# Fitting an antibody to a charged and aromatic surface

How can one binder satisfy both water-loving charges and oily rings? This site, on an HTH hxlR-type domain-containing protein from Chloroflexota, sets glutamates and arginines beside aromatic and aliphatic side chains. All structures and outcomes here are computed predictions, not measurements.

Target: MKLTCPIEKAASFLGAKWTLEIIYFLQEPRRFCELQELLGGINPVTLTQRLKLLEAEGILNREVVPDAQRHVEYELTAKGKDLVAVYQDLSMWVSRWYTEEAH

Starting antibody Fv: VH: EVQLQESGPSLVKPSQTLSLTCSVTGDSISGGRWSWIRKFPGNKLEYMGYIRYSDRTFYHPSLKSRISITRDTSKNQYYLQLNSVTTEDTATYYCARLALGYWGQGTSVTVSS VL: DIVLTQSPATLSVTPGDSVSLSCRASQSVLFNLHWYQQKSHESPRLLIKYAYMRESGIPSRFSGSGSGTDFTLSINSVETEDFGMYFCQQNNDGLTTFGGGTKLEIK

Predicted complex (target, then binder):
């Protein structure tokens, strides 16, 4: 069996727009609408697709919180949290080459 | 619009238990993290801990032996209990939905004989 | 614990001056750094979240910058209502901590 390049594996679920930002903001548990706000009003169909992919890859958990409204929270799994370590190098690189740009 | 309001005694004697209530309107406390923070004389802020769904809690390590955060979702309230207080626990206590930037008005608590 | 060191401790200015407040973290917090204003007898008011995202209703004279360990809150043309305490807060993976604050006061 031929081994796949490690970067290709990472790209398969990190390569879509918004995916890195979603993982970043889920360092804290979030509702769907909170993620939409943080992502500048991302299209809800797109956000749903990204969240489903990340759940399937084991990066986040989707939990139905028992209450009168039955709302859903998303948060990183241990695998997802481990991936956040990569953001240290990414943040340092962005700081070095980009300045004070509003999101 | 989410609003938080602290209530409880303004004076507590040393060695007693400080008990505060946070009443929340405009959102359910069942989801999210609901925090207690205090501000000491001299303007130092200290994060005390939170409660979230399934009554999971996080406590500041220095307070872990004497803090308890609980909730009653049917009343939409959550509570702080701090045991064995000393004069060093004199502070303004805030409840907060910190991730969204919502804070209560704060309640001043003095620990003194 | 991640220690946040704010400087200066006190900043004396005249209305109309532009100022910068510093917050330095003992280790990287990525962009998980937030700025609050607290006036006398009021609760903290969130100004800037995630280093640069101005909260709704906050005047455009407030802006944030930085990442990792070094962060700045800038106020262009200070107004009289801006005097008070400013705190930074981090929530990067672990215990949430606050800076010691910068007092912005009239000269």
């Amino acid at each position: 069996m031929k081994l796949t390049c490690p970067i290709e594996k990472a790209a398969s679920f990190l390569g879509a727009k918004w995916t890195l930002e979603i993982i970043y903001f889920l360092q804290e548990p979030r509702r769907f609408c909170e993620l939409q706000e943080l992502l500048g009003g991302i299209n809800p169909v797109t956000l749903t697709q990204r969240l489903k992919l990340l759940e399937a890859e084991g990066i986040l958990n989707r939990e139905v919180v028992p209450d009168a409204q039955r709302h859903v929270e998303y948060e990183l799994t241990a695998k997802g949290k481990d991936l956040v370590a990569v953001y240290q190098d990414l943040s340092m690189w962005v700081s070095r080459w980009y300045t004070e740009e509003a999101h | 619009e989410v609003q938080l309001q602290e209530s409880g005694p303004s004076l507590v004697k040393p060695s007693q238990t400080l008990s505060l209530t946070c009443s929340v309107t405009g959102d359910s406390i069942s989801g999210g993290r609901w925090s207690w923070i205090r501000k000491f004389p001299g303007n130092k802020l200290e994060y005390m801990g939170y409660i979230r769904y399934s009554d999971r809690t996080f406590y500041h390590p220095s307070l872990k032996s004497r803090i308890s955060i609980t909730r009653d979702t049917s009343k939409n309230q959550y509570y702080l209990q701090l045991n064995s207080v000393t004069t060093e626990d004199t502070a303004t206590y805030y409840c907060a939905r910190l991730a969204l930037g919502y804070w209560g008005q704060g309640t001043s608590v003095t620990v003194s004989s | 614990d991640i220690v946040l060191t704010q400087s200066p401790a006190t900043l004396s200015v005249t209305p109309g001056d532009s100022v910068s407040l510093s917050c330095r973290a003992s280790q990287s917090v990525l962009f998980n750094l937030h700025w609050y204003q607290q006036k006398s007898h009021e609760s903290p008011r969130l100004l800037i979240k995630y280093a640069y995202m101005r909260e709704s209703g906050i005047p455009s004279r407030f802006s944030g910058s930085g990442s990792g360990t070094d962060f700045t809150l800038s106020i262009n043309s200070v107004e009289t209502e801006d005097f008070g305490m400013y705190f930074c807060q981090q929530n990067n993976d672990g215990l949430t901590t606050f800076g010691g604050g910068t007092k912005l006061e009239i000269k």

Numbering is sequential along each chain. Binder residues are marked VH or VL, and each design is compared with its parent, the best so far.

## 1. VH tyrosine 53 to leucine, VL leucine 30 to isoleucine

VH Tyr53 rests against target Glu63 and Val65, and VL Leu30 against target Tyr24, Tyr87 and Gln88. Is this pair a predicted gain, a loss or neutral? A gain, and it becomes the parent.

VH Leu53 meets target Glu63 and Pro66, while VL Ile30 keeps the same partners. Better shape matching is plausible, but neither mutation can be credited alone.

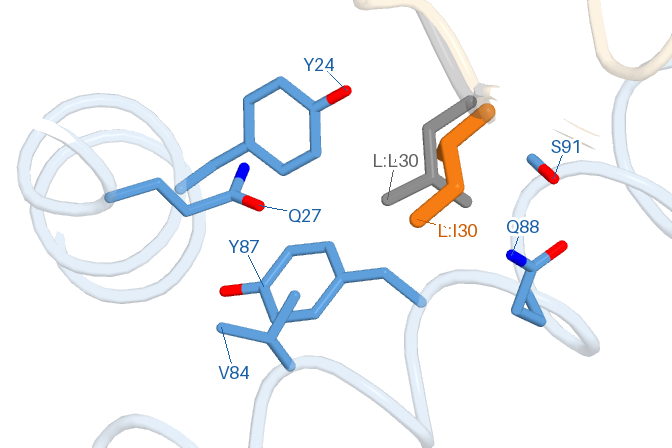
VL leucine 30 (gray) to isoleucine (orange), near target Tyr24, Tyr87 and Gln88 (blue). Here and below, any dashes link polar atoms that lie close in one sampled model; the text goes by what most predictions agree on, which may be fewer bonds.

## 2. VH serine 30 to valine, VH arginine 52 to tyrosine

VH Ser30 grazes target Val65 and Pro66, and VH Arg52 forms salt bridges with target Glu73 and Glu75. Would the modelled grip loosen? No, it stays about the same, and the parent is kept.

Valine nestles against target Val65, Pro66 and Asp67. Tyrosine meets target Pro29 and hydrogen-bonds to Glu75. The added packing may offset the lost charge pairs.

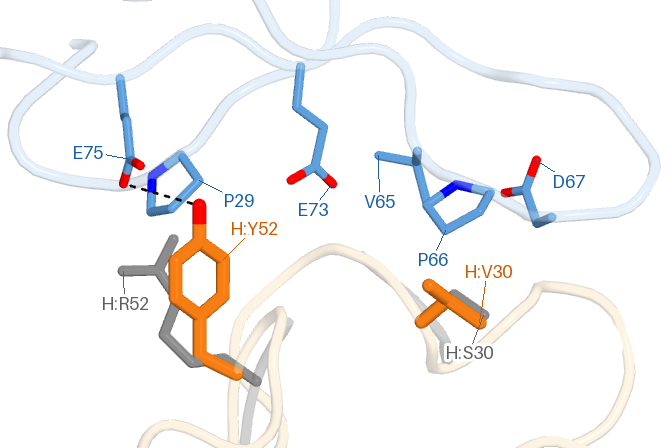
VH serine 30 to valine and arginine 52 to tyrosine, near target Val65, Pro66, Glu73 and Glu75.

## 3. VH alanine 99 to serine

This CDR-H3 alanine only brushes target Glu28 and Arg30. Does serine sacrifice predicted strength? No, strength is roughly preserved, and the parent stays.

The contact remains faint, so the new hydroxyl apparently finds no useful partner.

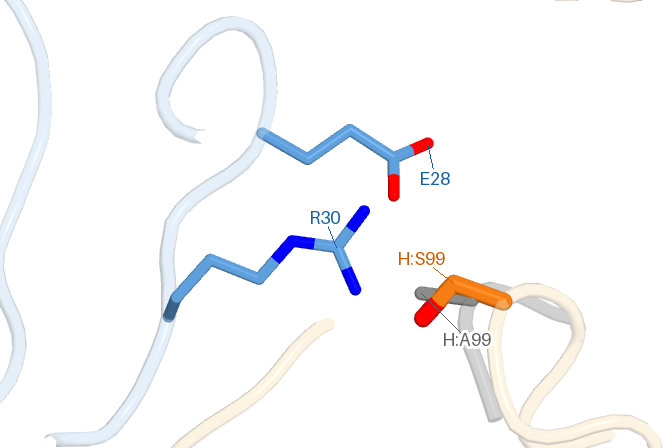
VH alanine 99 to serine, near target Glu28 and Arg30.

## 4. VH arginine 33 to glycine

This CDR-H1 arginine pairs with target Glu28 and lies against Pro29. Is the glycine design expected to bind worse than its parent? Yes, and it is dropped.

Glycine makes no lasting contact. Losing both a complementary charge and a packing surface probably explains the decline.

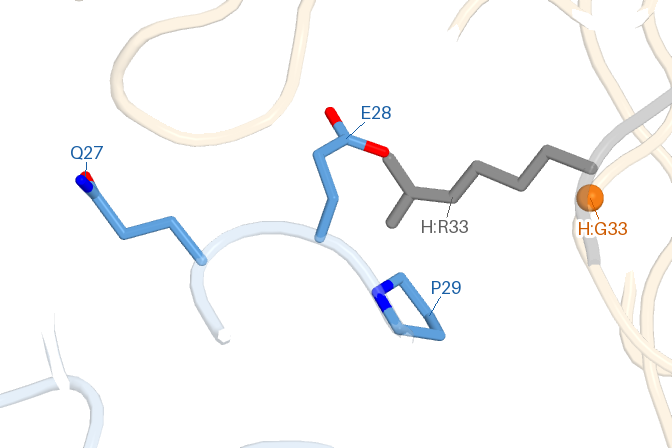
VH arginine 33 to glycine, near target Glu28 and Pro29.

## 5. VH aspartate 27 to valine, VL phenylalanine 31 to tyrosine

VH Asp27 pairs with target Arg31. VL Phe31 touches target Tyr24 and Ser91, and its backbone hydrogen-bonds to Tyr24. Gain, loss or neutral for predicted binding? A large loss, so the parent stays.

The model cannot place this design reliably. Valine cannot form the salt bridge, a plausible cause, though the pair does not isolate it.

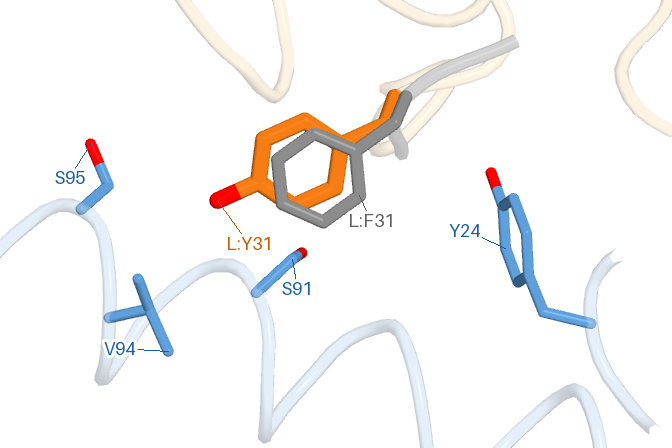
VL phenylalanine 31 to tyrosine, overlaid on the parent's pose near target Tyr24 and Ser91.

## 6. VL valine 29 to glutamate, VL tyrosine 50 to asparagine

VL Val29 skims target Tyr24. VL Tyr50 lies against target Tyr24, Phe25 and Leu38 and hydrogen-bonds to Arg30. Would this design lose grip in the model? Yes, badly, and it is discarded.

No dependable binding geometry emerges. Removing the ring may leave the oily patch uncovered, or glutamate may disturb CDR-L1.

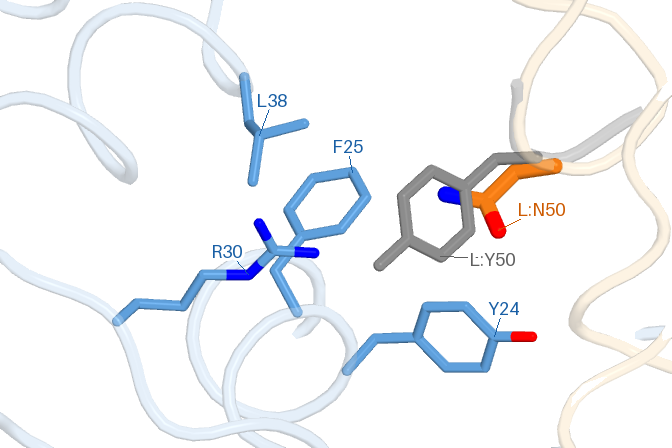
VL tyrosine 50 to asparagine, overlaid on the parent's pose near target Tyr24, Phe25, Arg30 and Leu38.

## 7. VL asparagine 32 to tyrosine

This CDR-L1 asparagine sits against target Tyr24, hydrogen-bonding to it through both backbone and side chain. Does tyrosine sacrifice computed strength? Yes, a great deal, and the parent stands.

The binder's placement becomes uncertain. Tyrosine probably cannot reproduce the compact amide's hydrogen-bond geometry.

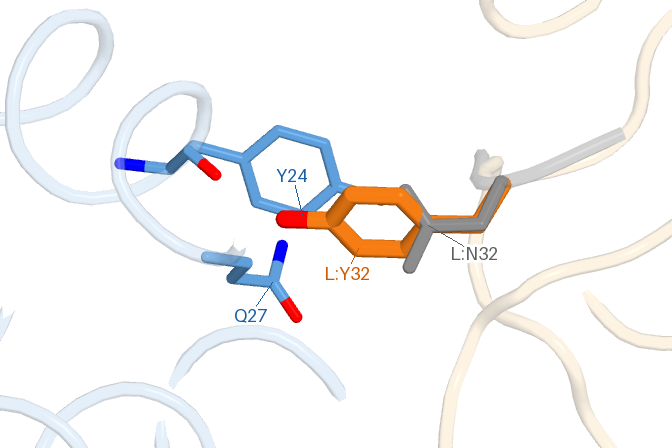
VL asparagine 32 to tyrosine, overlaid on the parent's pose near target Tyr24 and Gln27.

## 8. VH leucine 100 to isoleucine

This CDR-H3 leucine leans on target Glu34. Is the isoleucine design a worse binder in the prediction? No, it binds about the same, and the parent remains.

The contact fades, but VH Arg33 now packs against target Glu28 and the VH Ala99 backbone hydrogen-bonds to target Arg30. These shifts may cancel.

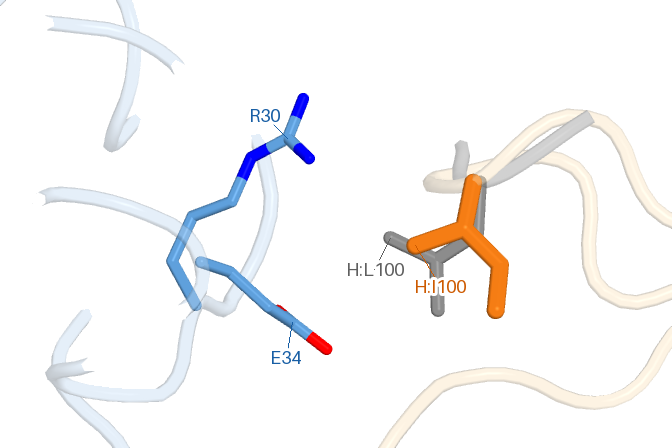
VH leucine 100 to isoleucine, near target Arg30 and Glu34.

## 9. VL isoleucine 30 to asparagine, VL methionine 53 to lysine

VL Ile30 contacts target Tyr24, Tyr87 and Gln88, while VL Met53 covers target Phe25 and Leu38. Would you call this a predicted gain, loss or neutral? It is a large loss and is set aside.

Asparagine loses target Tyr87, and lysine trades its packing for a hydrogen bond to the target Leu38 backbone. Polar groups likely suit these oily surfaces poorly, though each mutation's share is unknown.

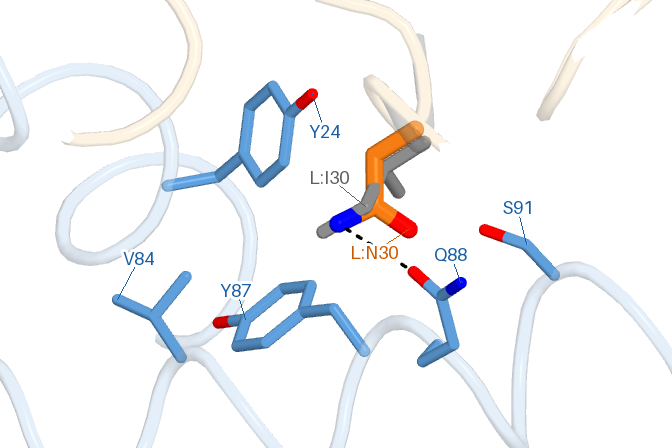
VL isoleucine 30 to asparagine, near target Tyr24, Tyr87 and Gln88.

## 10. VH leucine 100 to asparagine, VL asparagine 32 to tryptophan

VH Leu100 rests on target Glu34, and VL Asn32 hydrogen-bonds to target Tyr24. Would the predicted grip slacken? Yes, so the parent is retained.

VH Asn100 makes only glancing contact. Tryptophan hydrogen-bonds to target Gln27 and the Tyr24 backbone and reaches Val84, but VL Ile30 loses its packing on target Tyr24. A large ring can therefore fit, perhaps at a neighbor's expense, though either mutation could cause the decline.

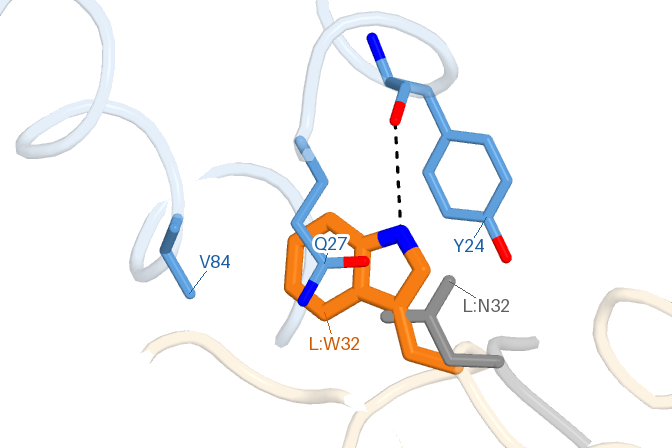
VL asparagine 32 to tryptophan, near target Tyr24, Gln27 and Val84.

## 11. VH serine 54 to lysine

This CDR-H2 serine has no stable contact with the target. Does lysine sacrifice predicted strength? No, strength improves, and this becomes the parent.

Lysine forms a salt bridge with target Glu63. Its length and positive charge probably add an attraction without displacing a useful contact.

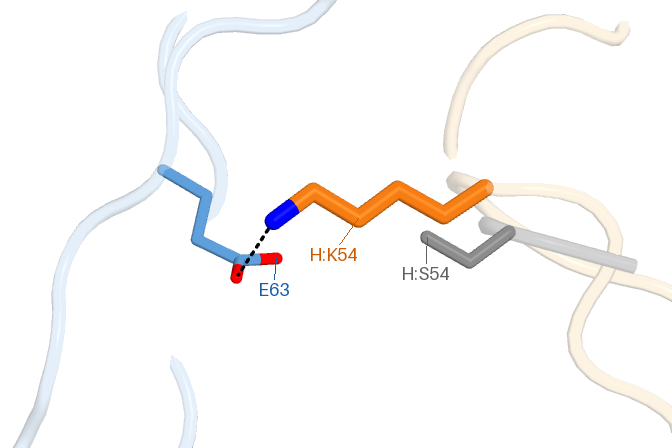
VH serine 54 to lysine, near target Glu63.

## 12. VL valine 29 to tyrosine, VL tyrosine 50 to methionine

VL Val29 grazes target Tyr24, while VL Tyr50 meets target Tyr24 and Phe25 and hydrogen-bonds to Arg30. Is this design expected to bind worse than its parent? Yes, far worse, and it is dropped.

VL Tyr29 just reaches target Gln88, and methionine keeps the packing but loses the bond to target Arg30. VL Phe31 gains contacts, while VL Ile30 loses target Tyr24 and Tyr87 and VH Arg33 loses its salt bridge. Either mutation may have shifted the interface.

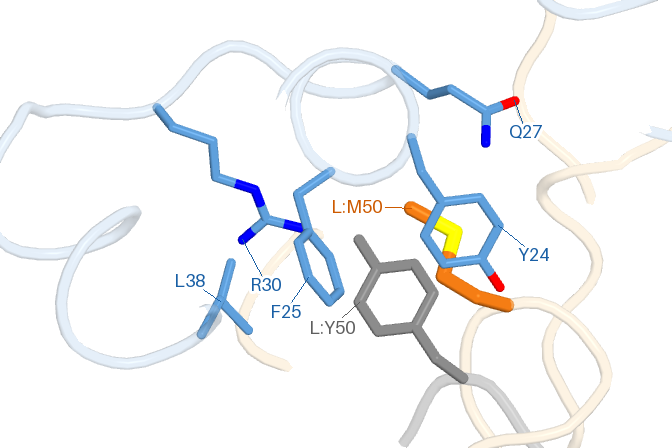
VL tyrosine 50 to methionine, near target Tyr24, Phe25 and Arg30.

## 13. VL phenylalanine 31 to tyrosine, VL tyrosine 50 to serine

Both original rings touch target Tyr24, with VL Phe31 also reaching target Ser91 and VL Tyr50 reaching target Phe25 and Arg30. Is the computed effect a gain, a loss or neutral? A large loss, leaving the parent in place.

The model finds no trustworthy arrangement. Every design lacking VL Tyr50 fares badly, suggesting that it matters, although each carries a second mutation.

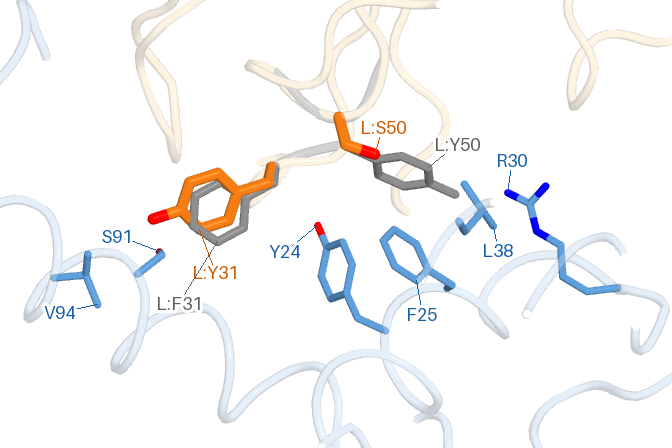
VL phenylalanine 31 to tyrosine and tyrosine 50 to serine, overlaid on the parent's pose near target Tyr24, Phe25 and Ser91.

## 14. VH leucine 53 to lysine

This CDR-H2 leucine lies across target Glu63, Val65 and Pro66. Would lysine loosen the modelled grip? No, it holds about steady, and the parent stays.

Lysine pairs with target Glu63, Glu73 and Glu75, but leaves Val65 and Pro66, and VH Arg56 loses its bridge to target Glu75. The new attractions seem only to replace old ones.

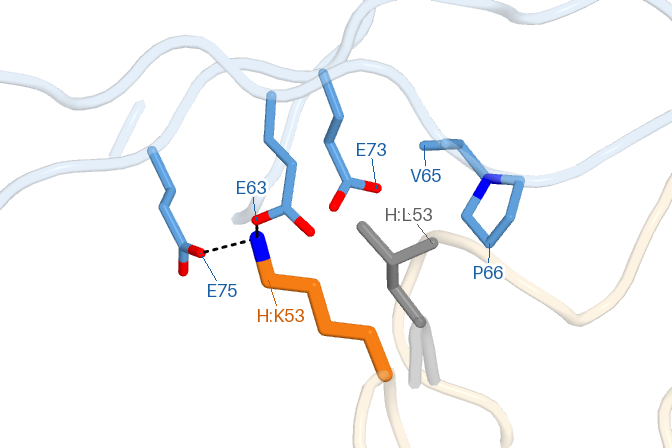
VH leucine 53 to lysine, near target Glu63, Val65, Glu73 and Glu75.

## 15. VH serine 28 to arginine, VL asparagine 91 to isoleucine

VH Ser28 brushes target Arg31 and Asp67, and VL Asn91 hydrogen-bonds to target Glu28. Is predicted strength sacrificed? No, it is about preserved, and the parent is kept.

Arginine finds no steady partner, while isoleucine packs against target Glu28, perhaps compensating for the lost hydrogen bond.

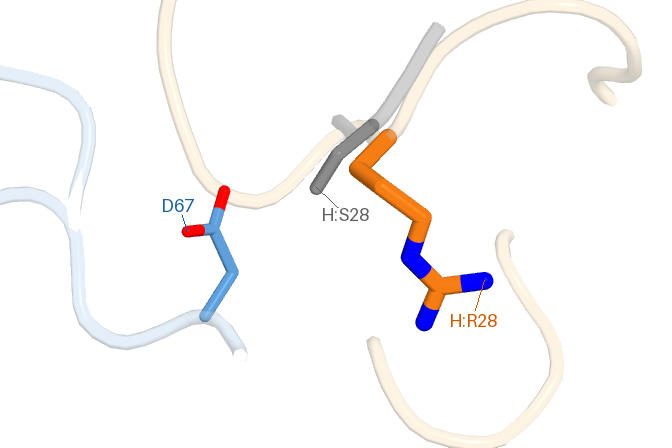
VH serine 28 to arginine, near target Asp67.

## 16. VL phenylalanine 31 to tyrosine, VL threonine 96 to tyrosine

VL Phe31 contacts target Tyr24 and Ser91, while VL Thr96, in CDR-L3, makes no lasting contact. Is this design predicted to bind worse than its parent? No, it binds better and is carried forward.

VL Tyr31 keeps the same contacts. VL Tyr96 packs against and hydrogen-bonds to target Glu28, though VH Arg56 loses its bridge to target Glu75. The new contact plausibly helps, but is not tested alone. Since VL Tyr31 is tolerated here, its partner mutations become the likelier culprits in designs 5 and 13.

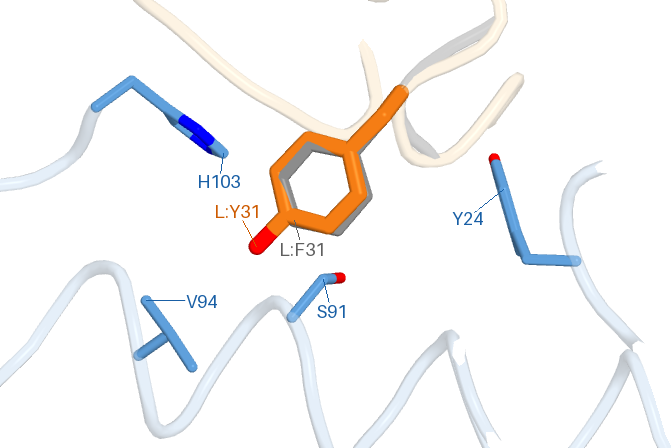
VL phenylalanine 31 to tyrosine, near target Tyr24 and Ser91.

## What this target wants

Design 16 is the best overall, with a confidently modelled interface and far better predicted binding than the start. It carries VH Leu53 and Lys54 and VL Ile30, Tyr31 and Tyr96.

Final sequences: VH: EVQLQESGPSLVKPSQTLSLTCSVTGDSISGGRWSWIRKFPGNKLEYMGYIRLKDRTFYHPSLKSRISITRDTSKNQYYLQLNSVTTEDTATYYCARLALGYWGQGTSVTVSS VL: DIVLTQSPATLSVTPGDSVSLSCRASQSVIYNLHWYQQKSHESPRLLIKYAYMRESGIPSRFSGSGSGTDFTLSINSVETEDFGMYFCQQNNDGLYTFGGGTKLEIK

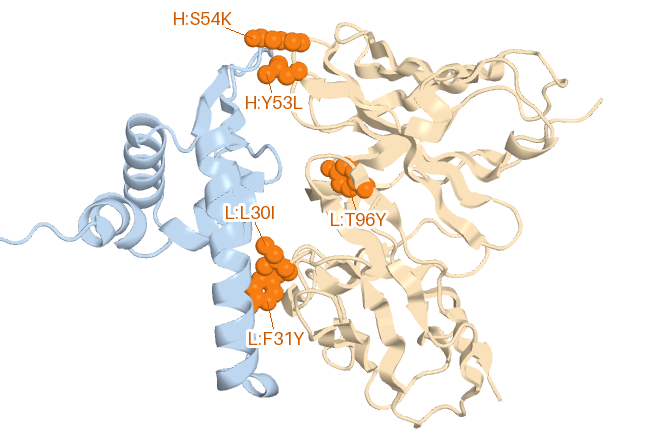
The final complex, with the target pale blue, the binder pale orange and mutated side chains as orange spheres.

Around target Tyr24, the predictions favor a nonpolar side chain at VL 30, an aromatic ring at VL 31 and asparagine at VL 32. They also favor keeping VL Tyr50 and Met53 over target Phe25.

Elsewhere they favor complementary charge: VH Arg33 for target Glu28, VH Lys54 for target Glu63 and probably VH Asp27 for target Arg31. VL Tyr96 offers target Glu28 a further partner, while VH 53, 99 and 100 allow some variation.

The predictions argue against removing VH Arg33, placing aromatic rings at VL 32, or replacing the light chain's oily contacts with polar ones. A new contact appears most useful when the existing ones survive.